A Minibinder Against a SnoaL-like Domain Protein, Edit by Edit

The target today is a SnoaL-like domain-containing protein from leotiomyceta, a group of fungi. SnoaL-like domains are compact folds that mix helices with a curved sheet.

Target sequence: MDTSRTSNAEWPSDIPAPAPVKKWLETLFPLLDSKDPDVPEKVARLYTEDAEVHGAAGMAKGTEQIIAARIKSWAVMEERRHELLRVFTSKKDFSDLLLICKLKATLKNGNEVSGEFISHLVFKGDTSVDPKGSLYTIWNDSAPWLKAMGFKIEKPDAE

Every structure and every outcome here is computed by a structure prediction model; no assay has measured any of it.

The site is mostly greasy, with polar edges. Target helices supply Lys72, Ser73, Trp145, Leu146 and Met149, while loops supply Ala56, Ala57, Val76, Lys108, Asn109 and Phe151. The binder is a minibinder of 86 residues, and this is the first baseline.

Starting binder: SAEDEFLELTKDPNYSEDPEVVKKLIKLAKKIIKEFEEEGDDDVDLPNIKFLVEVVEYLPGFVNPYGIKSVFDSLAEYIEYKRRKQ

Here is the predicted structure of the unmutated complex.
Amino acid sequence: MDTSRTSNAEWPSDIPAPAPVKKWLETLFPLLDSKDPDVPEKVARLYTEDAEVHGAAGMAKGTEQIIAARIKSWAVMEERRHELLRVFTSKKDFSDLLLICKLKATLKNGNEVSGEFISHLVFKGDTSVDPKGSLYTIWNDSAPWLKAMGFKIEKPDAE
Amino acid sequence: SAEDEFLELTKDPNYSEDPEVVKKLIKLAKKIIKEFEEEGDDDVDLPNIKFLVEVVEYLPGFVNPYGIKSVFDSLAEYIEYKRRKQ
């Protein structure tokens, strides 16, 4: 498995992360960038059956909607690459994470765009054995993305 | 017709702030674009409008009411342009 999307991430230096949590992220990130037909189900298996995922395709609750959201997420993207940059947690078992991530994409309209985003990821289950995602939510600045997609966006000047 | 209903809904200057109106506009837009494509429309603006409608439909996490209005106003203008050329 290609682990280059997560291998350079910065982890908290004072608390060792459980290997299964690292493996969960190493498994997810290449799947986010793959169009293989078995990927939507593989992504859903990383989550609990009642998990909530709030992403670019909107809110998905439960296995069936998570599968559908993975499929929808490719509607306007030709190619993309997710990278994990940094992990934060206030929990010694790493069951509640904030992630700094980067996404680079080529859109079907031919434009390229990249940006950083923040994810909130919560696990259920024993994180030292077999963590499953129960909540995944993202926040980002959508303006560069909308501009690359061809929307007309105008903002007041920022300081 | 789908075009007439679409044009009527876009007359409200705040239509993009009502999620139920937006859902209806997505359905109408897809039908209108398909009808133009079936009539052999080769205008280069149509593929661009189609792409943006797909963004509004499939990636709602990126879009706000201003962006939604921009897309559907563009389709409304396209419809009116085509009607004047006929």

Its third helix lays Phe51, Leu52, Val55, Val56 and Tyr58 against the target. The loop that follows, Leu59 to Val63, covers target Ala56, Ala57, Trp145 and Leu146, and Val71 on the fourth helix reaches target Phe151. Each mutant below is compared with the baseline of its moment.

1. The first mutant carries two edits, Leu59 to Val and Ile68 to Val. Predicted binding is weaker, so the baseline stays. In the baseline, Leu59 sits in the loop against target Ala56, Ser73 and Val76, while Ile68, on helix 4, has no steady target contact. The new side chains have no reliable predicted placement. Valine is shorter than leucine and may fill the space at 59 less well, but the pair leaves the blame unassigned.

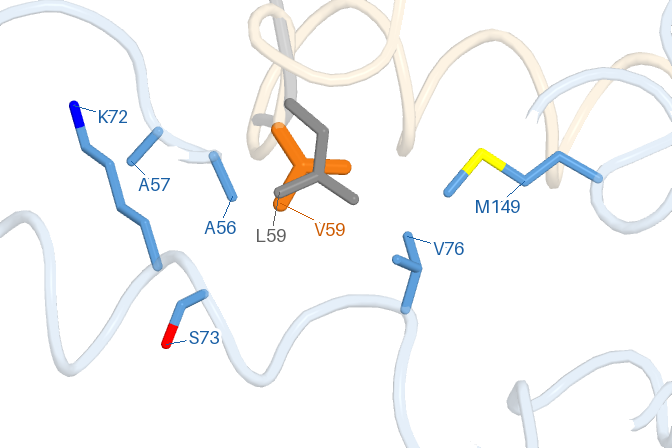
Leu59 to Val, with the old side chain in gray, the new one in orange and target residues including Ala56, Ser73 and Val76 in blue. In every panel, a dashed line is a polar contact in that particular model; the text follows the consensus of the predictions, so the two can differ.

2. Next come Phe51 to Tyr and Val63 to Ala. This mutant is also predicted to bind more weakly, and the baseline is kept. Phe51 lies on helix 3 against target Val76, Lys108, Asn109 and Met149; Val63, in the loop, touches target Leu146 and Phe151. Neither replacement is placed with confidence. Alanine offers less greasy surface at 63, which may contribute, though the two edits cannot be separated.

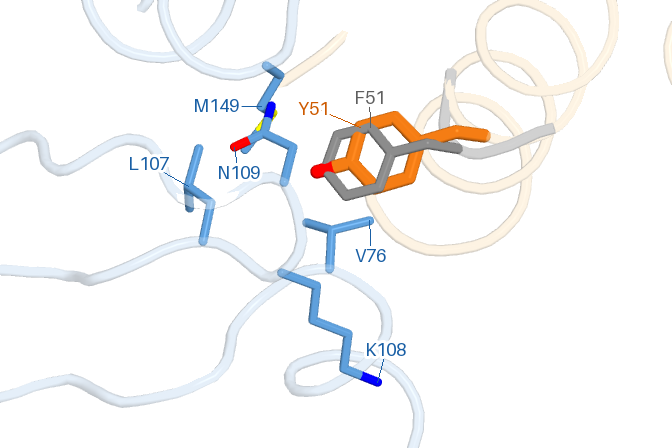
Phe51 to Tyr, shown with target Val76, Leu107, Lys108, Asn109 and Met149.

3. Here Leu59 to Val stands alone. Predicted binding is weaker again, and the baseline does not move. With Ile68 untouched, the loss now belongs to position 59. The model gives no dependable pose for Val59, so its contacts cannot be read, but the shorter side chain probably covers target Ala56, Ser73 and Val76 less fully than leucine does.

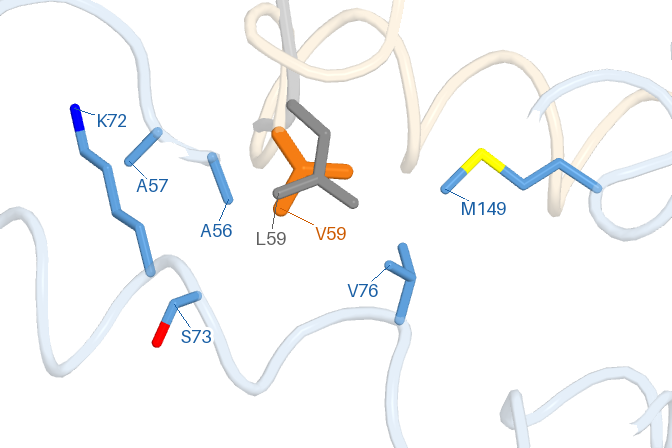
Leu59 to Val as a single edit, shown with target Ala56, Ala57, Lys72, Ser73, Val76 and Met149.

4. This mutant makes one edit, Val55 to Ile. Its predicted binding is weaker, leaving the baseline in place. Val55 faces the target from the middle of helix 3, touching Val76, Met149 and Phe151. Isoleucine is just as greasy but slightly larger, so a likely reason is that space is tight here. The placement of Ile55 is too uncertain to confirm that.

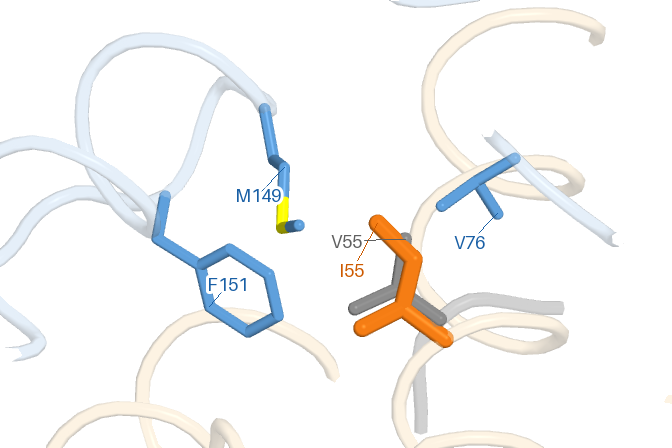
Val55 to Ile, shown with target Val76, Met149 and Phe151.

5. Two neighbors in the loop change together: Pro60 to Trp and Gly61 to Leu. The result is weaker predicted binding, and the baseline holds. Pro60 rests on target Ala57, and Gly61 shares a backbone-to-backbone hydrogen bond with target Ala56. Both new side chains are much bulkier and may crowd this close approach. No trustworthy pose shows which of them matters more.

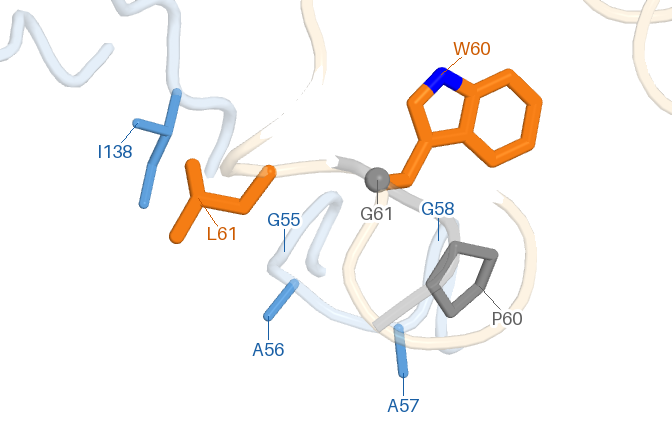
Pro60 to Trp and Gly61 to Leu, shown with target Gly55, Ala56, Ala57, Gly58 and Ile138.

6. The edit is Phe51 to Met. Predicted binding is essentially unchanged, so the baseline is not replaced. Met51 keeps target Val76 and Asn109, gives up Lys108 and Met149, and picks up Leu107. Around it, binder Glu54 now touches target Ala75 and Val76, while Leu59 trades Val76 for Ala75. Methionine is long and greasy, which may be why it can stand in for phenylalanine here.

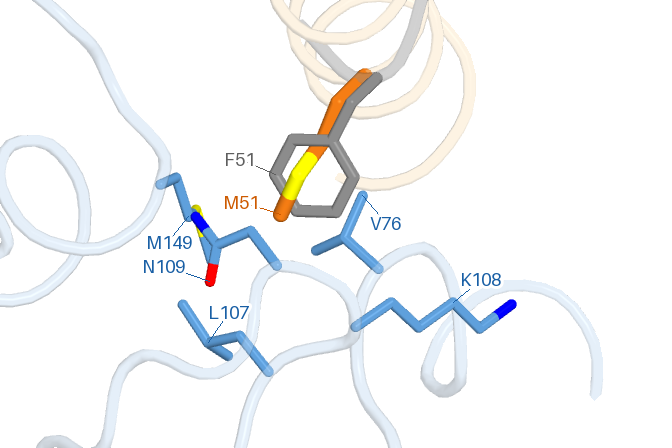
Phe51 to Met, shown with target Val76, Leu107, Lys108, Asn109 and Met149.

7. This mutant combines Asn48 to Arg with Val55 to Ala. Predicted binding is far stronger, and it becomes the baseline. Asn48, on helix 3, has no steady target contact; Arg48 lies against target Gly150 and Lys152, and its side chain hydrogen-bonds to the backbone of Gly150. It also sits near the like charge of Lys152, but binder Asp45 now forms a salt bridge with that lysine. Ala55 keeps only Met149. The binder's pose shifts: Phe51 gains target Leu107 and Phe62 gains Leu103, while Phe62 loses Met149, and Val63 and Val71 lose Phe151. The new polar contacts plausibly help, but the pair shares the credit.

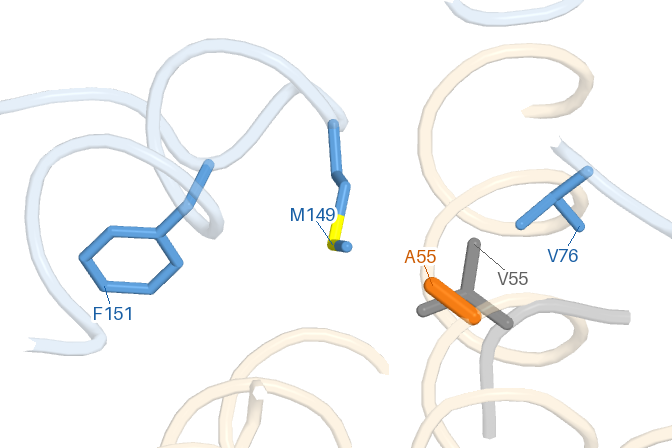
Val55 to Ala, shown with target Val76, Met149 and Phe151.

8. Now Arg48 goes back to Asn, and Leu52 changes to Ala. Predicted binding is far weaker, and the baseline keeps its arginine and leucine. Asn48 still touches target Gly150 but loses the hydrogen bond and the contact with Lys152, and Asp45 loses its salt bridge. Ala52 reaches only target Phe151, where Leu52 also covers Met149 and Gly150. Lost charge pairing and lost greasy surface could each contribute; the mutant does not separate them.

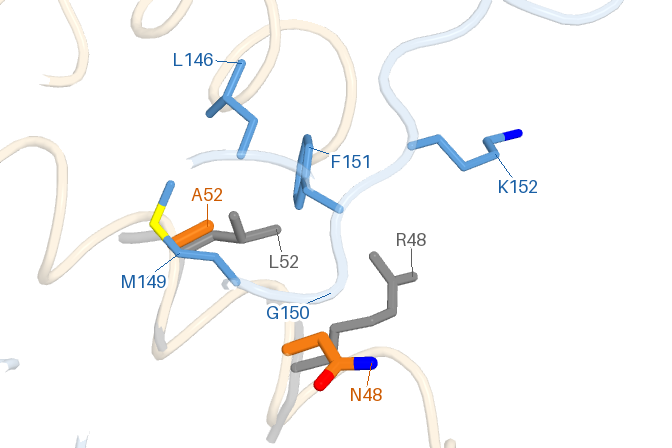
Arg48 to Asn and Leu52 to Ala, shown with target Leu146, Met149, Gly150, Phe151 and Lys152.

9. The edits are Leu52 to Tyr and Glu54 to Asp. This mutant is predicted to bind far more weakly and is set aside. Leu52 is in firm contact with target Met149, Gly150 and Phe151, whereas Glu54 only grazes Val76. Tyrosine is larger and more polar than leucine, so it may fit this greasy patch poorly. With no settled pose for either residue, that remains a guess.

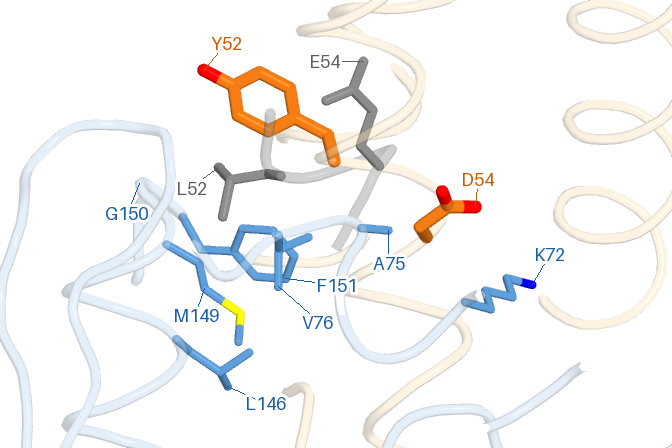
Leu52 to Tyr and Glu54 to Asp, shown with target residues including Ala75, Val76, Met149, Gly150 and Phe151.

10. Two loop edits arrive together, Leu59 to Lys and Phe62 to Leu. Predicted binding is far weaker, and the baseline remains. Leu59 touches target Ala56 and Val76; Phe62 spreads over target Ala56, Leu103, Ile138, Asn140 and Trp145. Placing lysine's charge against a greasy patch is a plausible cost. Still, neither new side chain has a confident pose, and the edits are not tested apart here.

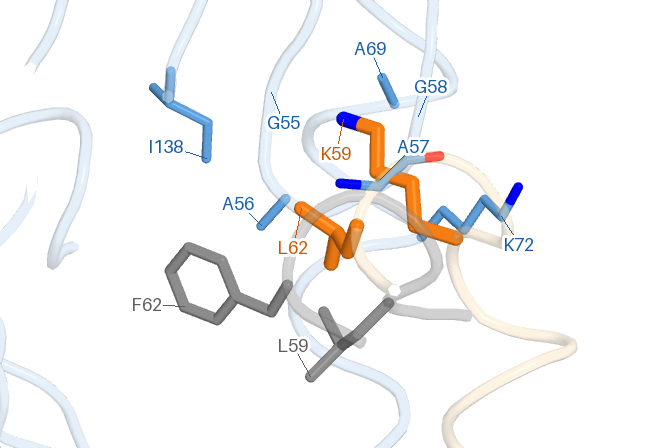
Leu59 to Lys and Phe62 to Leu, laid onto the earlier design's pose, with target residues including Ala56, Ala57, Lys72 and Ile138.

11. Glu54 to Gln and Glu57 to Val come next. Predicted binding drops a long way, and the baseline stands. Both glutamates are on helix 3 and make only marginal contact, Glu54 with target Val76 and Glu57 with target Lys72. The edits remove two negative charges, one of them beside a lysine, which may matter. Such light contacts do not explain so large a fall, and the new pose is unclear.

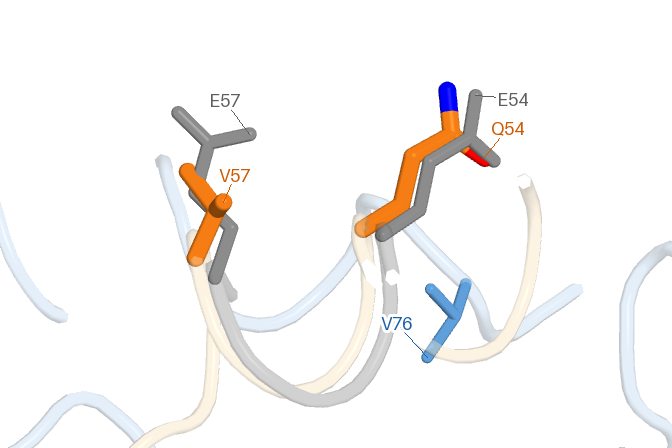
Glu54 to Gln and Glu57 to Val, shown with target Val76.

12. A single edit, Phe51 to Leu, makes this mutant. Its predicted binding is far weaker, so Phe51 stays in the baseline. That phenylalanine now covers target Val76, Leu107, Lys108, Asn109 and Met149. Leucine is greasy too, but shorter than either phenylalanine or the methionine tried earlier, and probably reaches less of this surface. Its own contacts cannot be read with confidence.

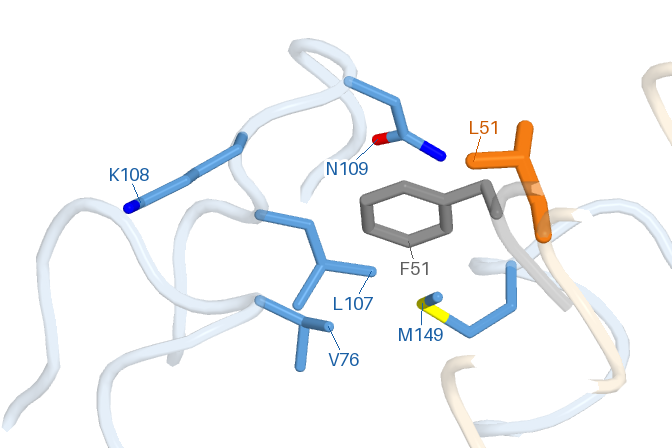
Phe51 to Leu, shown with target Val76, Leu107, Lys108, Asn109 and Met149.

13. The edits are Tyr58 to Phe and Glu80 to Gln. Predicted binding is stronger, and this mutant becomes the baseline. At the end of helix 3, Phe58 keeps the same partners as Tyr58, target Lys72 and Ala75. Residue 80, on helix 4, has no steady target contact before or after. The backbone of binder Glu57 gains a hydrogen bond to target Lys72. The tyrosine hydroxyl may simply be dispensable, though a share for Gln80 cannot be excluded.

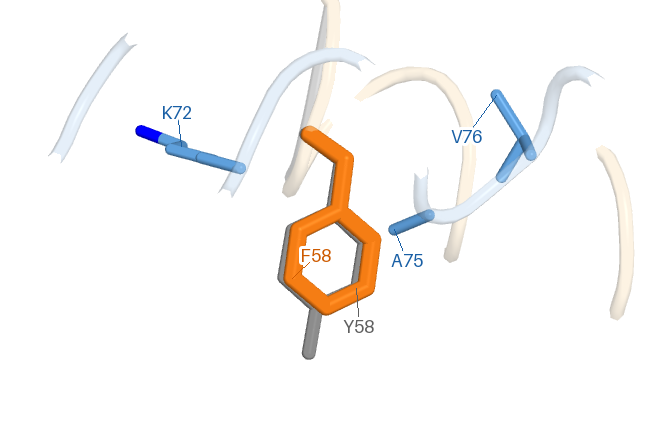
Tyr58 to Phe, shown with target Lys72, Ala75 and Val76.

14. Pro60 to Ala and Gly61 to Asn return to the loop. Predicted binding is far weaker, and the baseline keeps proline and glycine. As before, Pro60 rests on target Ala57 and Gly61 bonds backbone to backbone with target Ala56. Proline is rigid and glycine has no side chain, so this turn may depend on both traits. The new residues have no reliable pose, and their effects stay entangled.

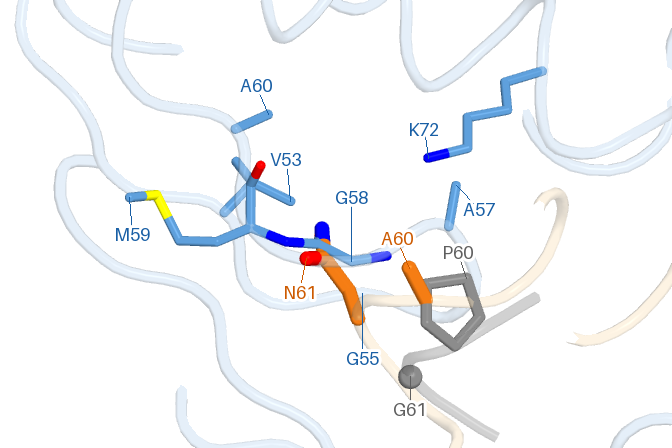
Pro60 to Ala and Gly61 to Asn, laid onto the earlier design's pose, with target residues including Gly55, Ala57, Gly58 and Lys72.

15. Phe62 to Leu is now tried alone. Predicted binding is stronger, and the mutant becomes the baseline. Leu62 gives up target Met77, Leu103 and Ile138 but keeps Ala56 and Trp145, and its backbone hydrogen-bonds to Ala56 and Asn140. Nearby, the backbone of Val63 gains a hydrogen bond to target Ser142, and binder Glu54 and Ala55 both touch Val76. In exchange, Phe51 loses Leu107, Leu59 loses Val76, and Glu57 loses its bond to Lys72. The smaller side chain may let the loop settle into these backbone bonds.

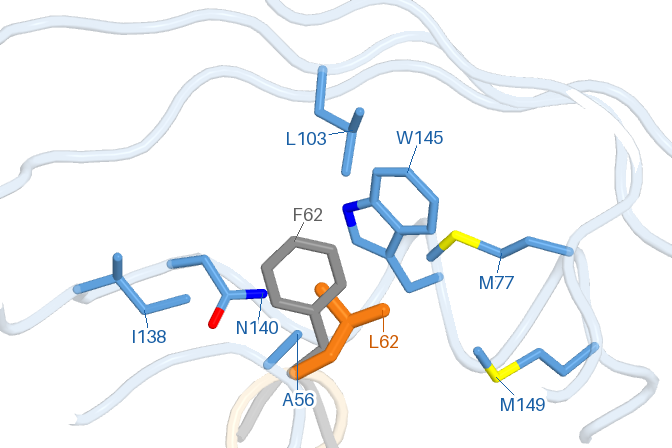
Phe62 to Leu, shown with target Ala56, Met77, Leu103, Ile138, Asn140, Trp145 and Met149.

16. This mutant pairs Leu7 to Ile with Phe51 to Leu. Predicted binding is far weaker, and the baseline is retained. Residue 7, on helix 1, has no steady target contact in either form. Leu51 keeps target Val76, Asn109 and Met149 but loses Lys108; elsewhere Ala55 loses Val76 and Val63 loses Met149. The shorter reach of leucine again looks a likely cause, in line with the earlier single edit, although Ile7 is not ruled out.

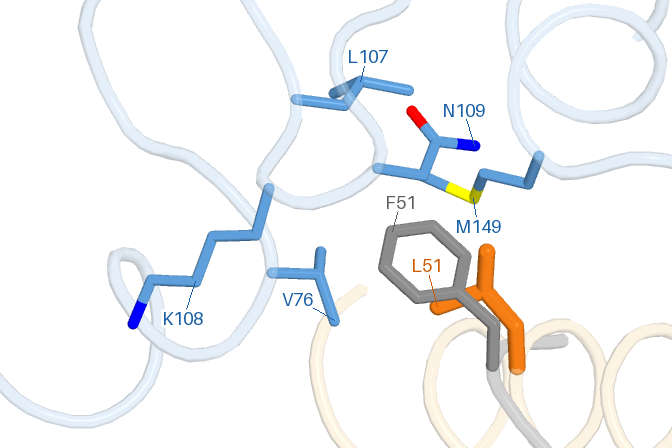
Phe51 to Leu, shown with target Val76, Leu107, Lys108, Asn109 and Met149.

17. The edit is Phe58 to Leu. Predicted binding is far weaker, and Phe58 stays. Leu58 still touches target Lys72 and Ala75, so its own contacts do not explain the fall. In the loop, though, the backbone bonds from Leu62 to Asn140 and from Val63 to Ser142 disappear, as does a hydrogen bond between binder Asn64 and target Asn140. New greasy contacts to Leu107, Ala75 and Met149 do not make up for this. Losing the aromatic ring may be what matters.

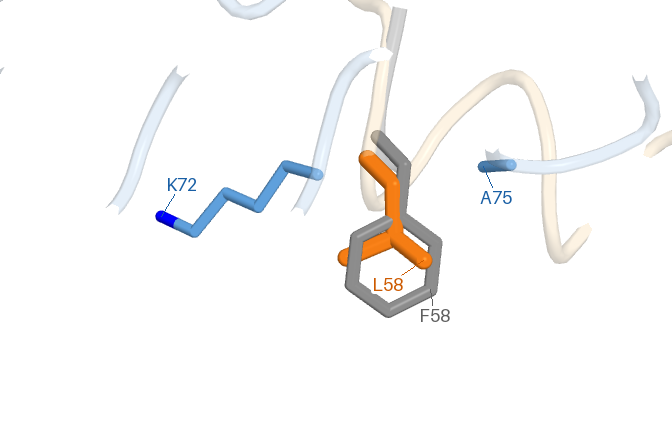
Phe58 to Leu, shown with target Lys72 and Ala75.

The best design overall is therefore the mutant with Phe62 to Leu, which also carries Arg48, Ala55, Phe58 and Gln80. Its predicted binding is far stronger than that of the starting design.

Final binder: SAEDEFLELTKDPNYSEDPEVVKKLIKLAKKIIKEFEEEGDDDVDLPRIKFLVEAVEFLPGLVNPYGIKSVFDSLAEYIQYKRRKQ

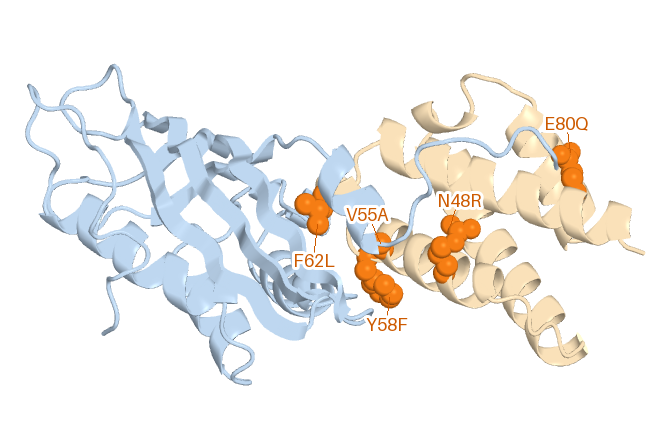
The whole final complex, with the target in pale blue, the binder in pale orange and the side chains that differ from the start as orange spheres.

So what does this target want from a binder? The predictions favor a greasy helix face with charged residues at its edge, followed by a compact loop.

On the helix, position 51 needs a long, greasy side chain: phenylalanine serves, methionine matches it in the starting design, and leucine falls well short. Position 52 favors leucine, since alanine and tyrosine both appear in much weaker mutants, each time beside another edit. Position 55 wants something small; isoleucine hurts, and alanine arrives in a much stronger pair. Position 58 favors an aromatic ring, apparently without need of a hydroxyl. Arginine at 48, with Asp45 close by, suits the edge around target Gly150 and Lys152, though it is never tested alone. Keeping Glu54 and Glu57 looks prudent, on evidence from paired edits only.

In the loop, position 59 wants leucine: valine is weaker on its own, and lysine fares badly in a pair. Pro60 and Gly61 are best left together, since both double replacements lose. Leucine suits 62 better than phenylalanine in the later design, where backbone hydrogen bonds hold the loop to target Ala56, Asn140 and Ser142.

What to avoid, then, is shortening the greasy side chains at 51 and 59, adding bulk at 55, and disturbing the turn at 60 and 61.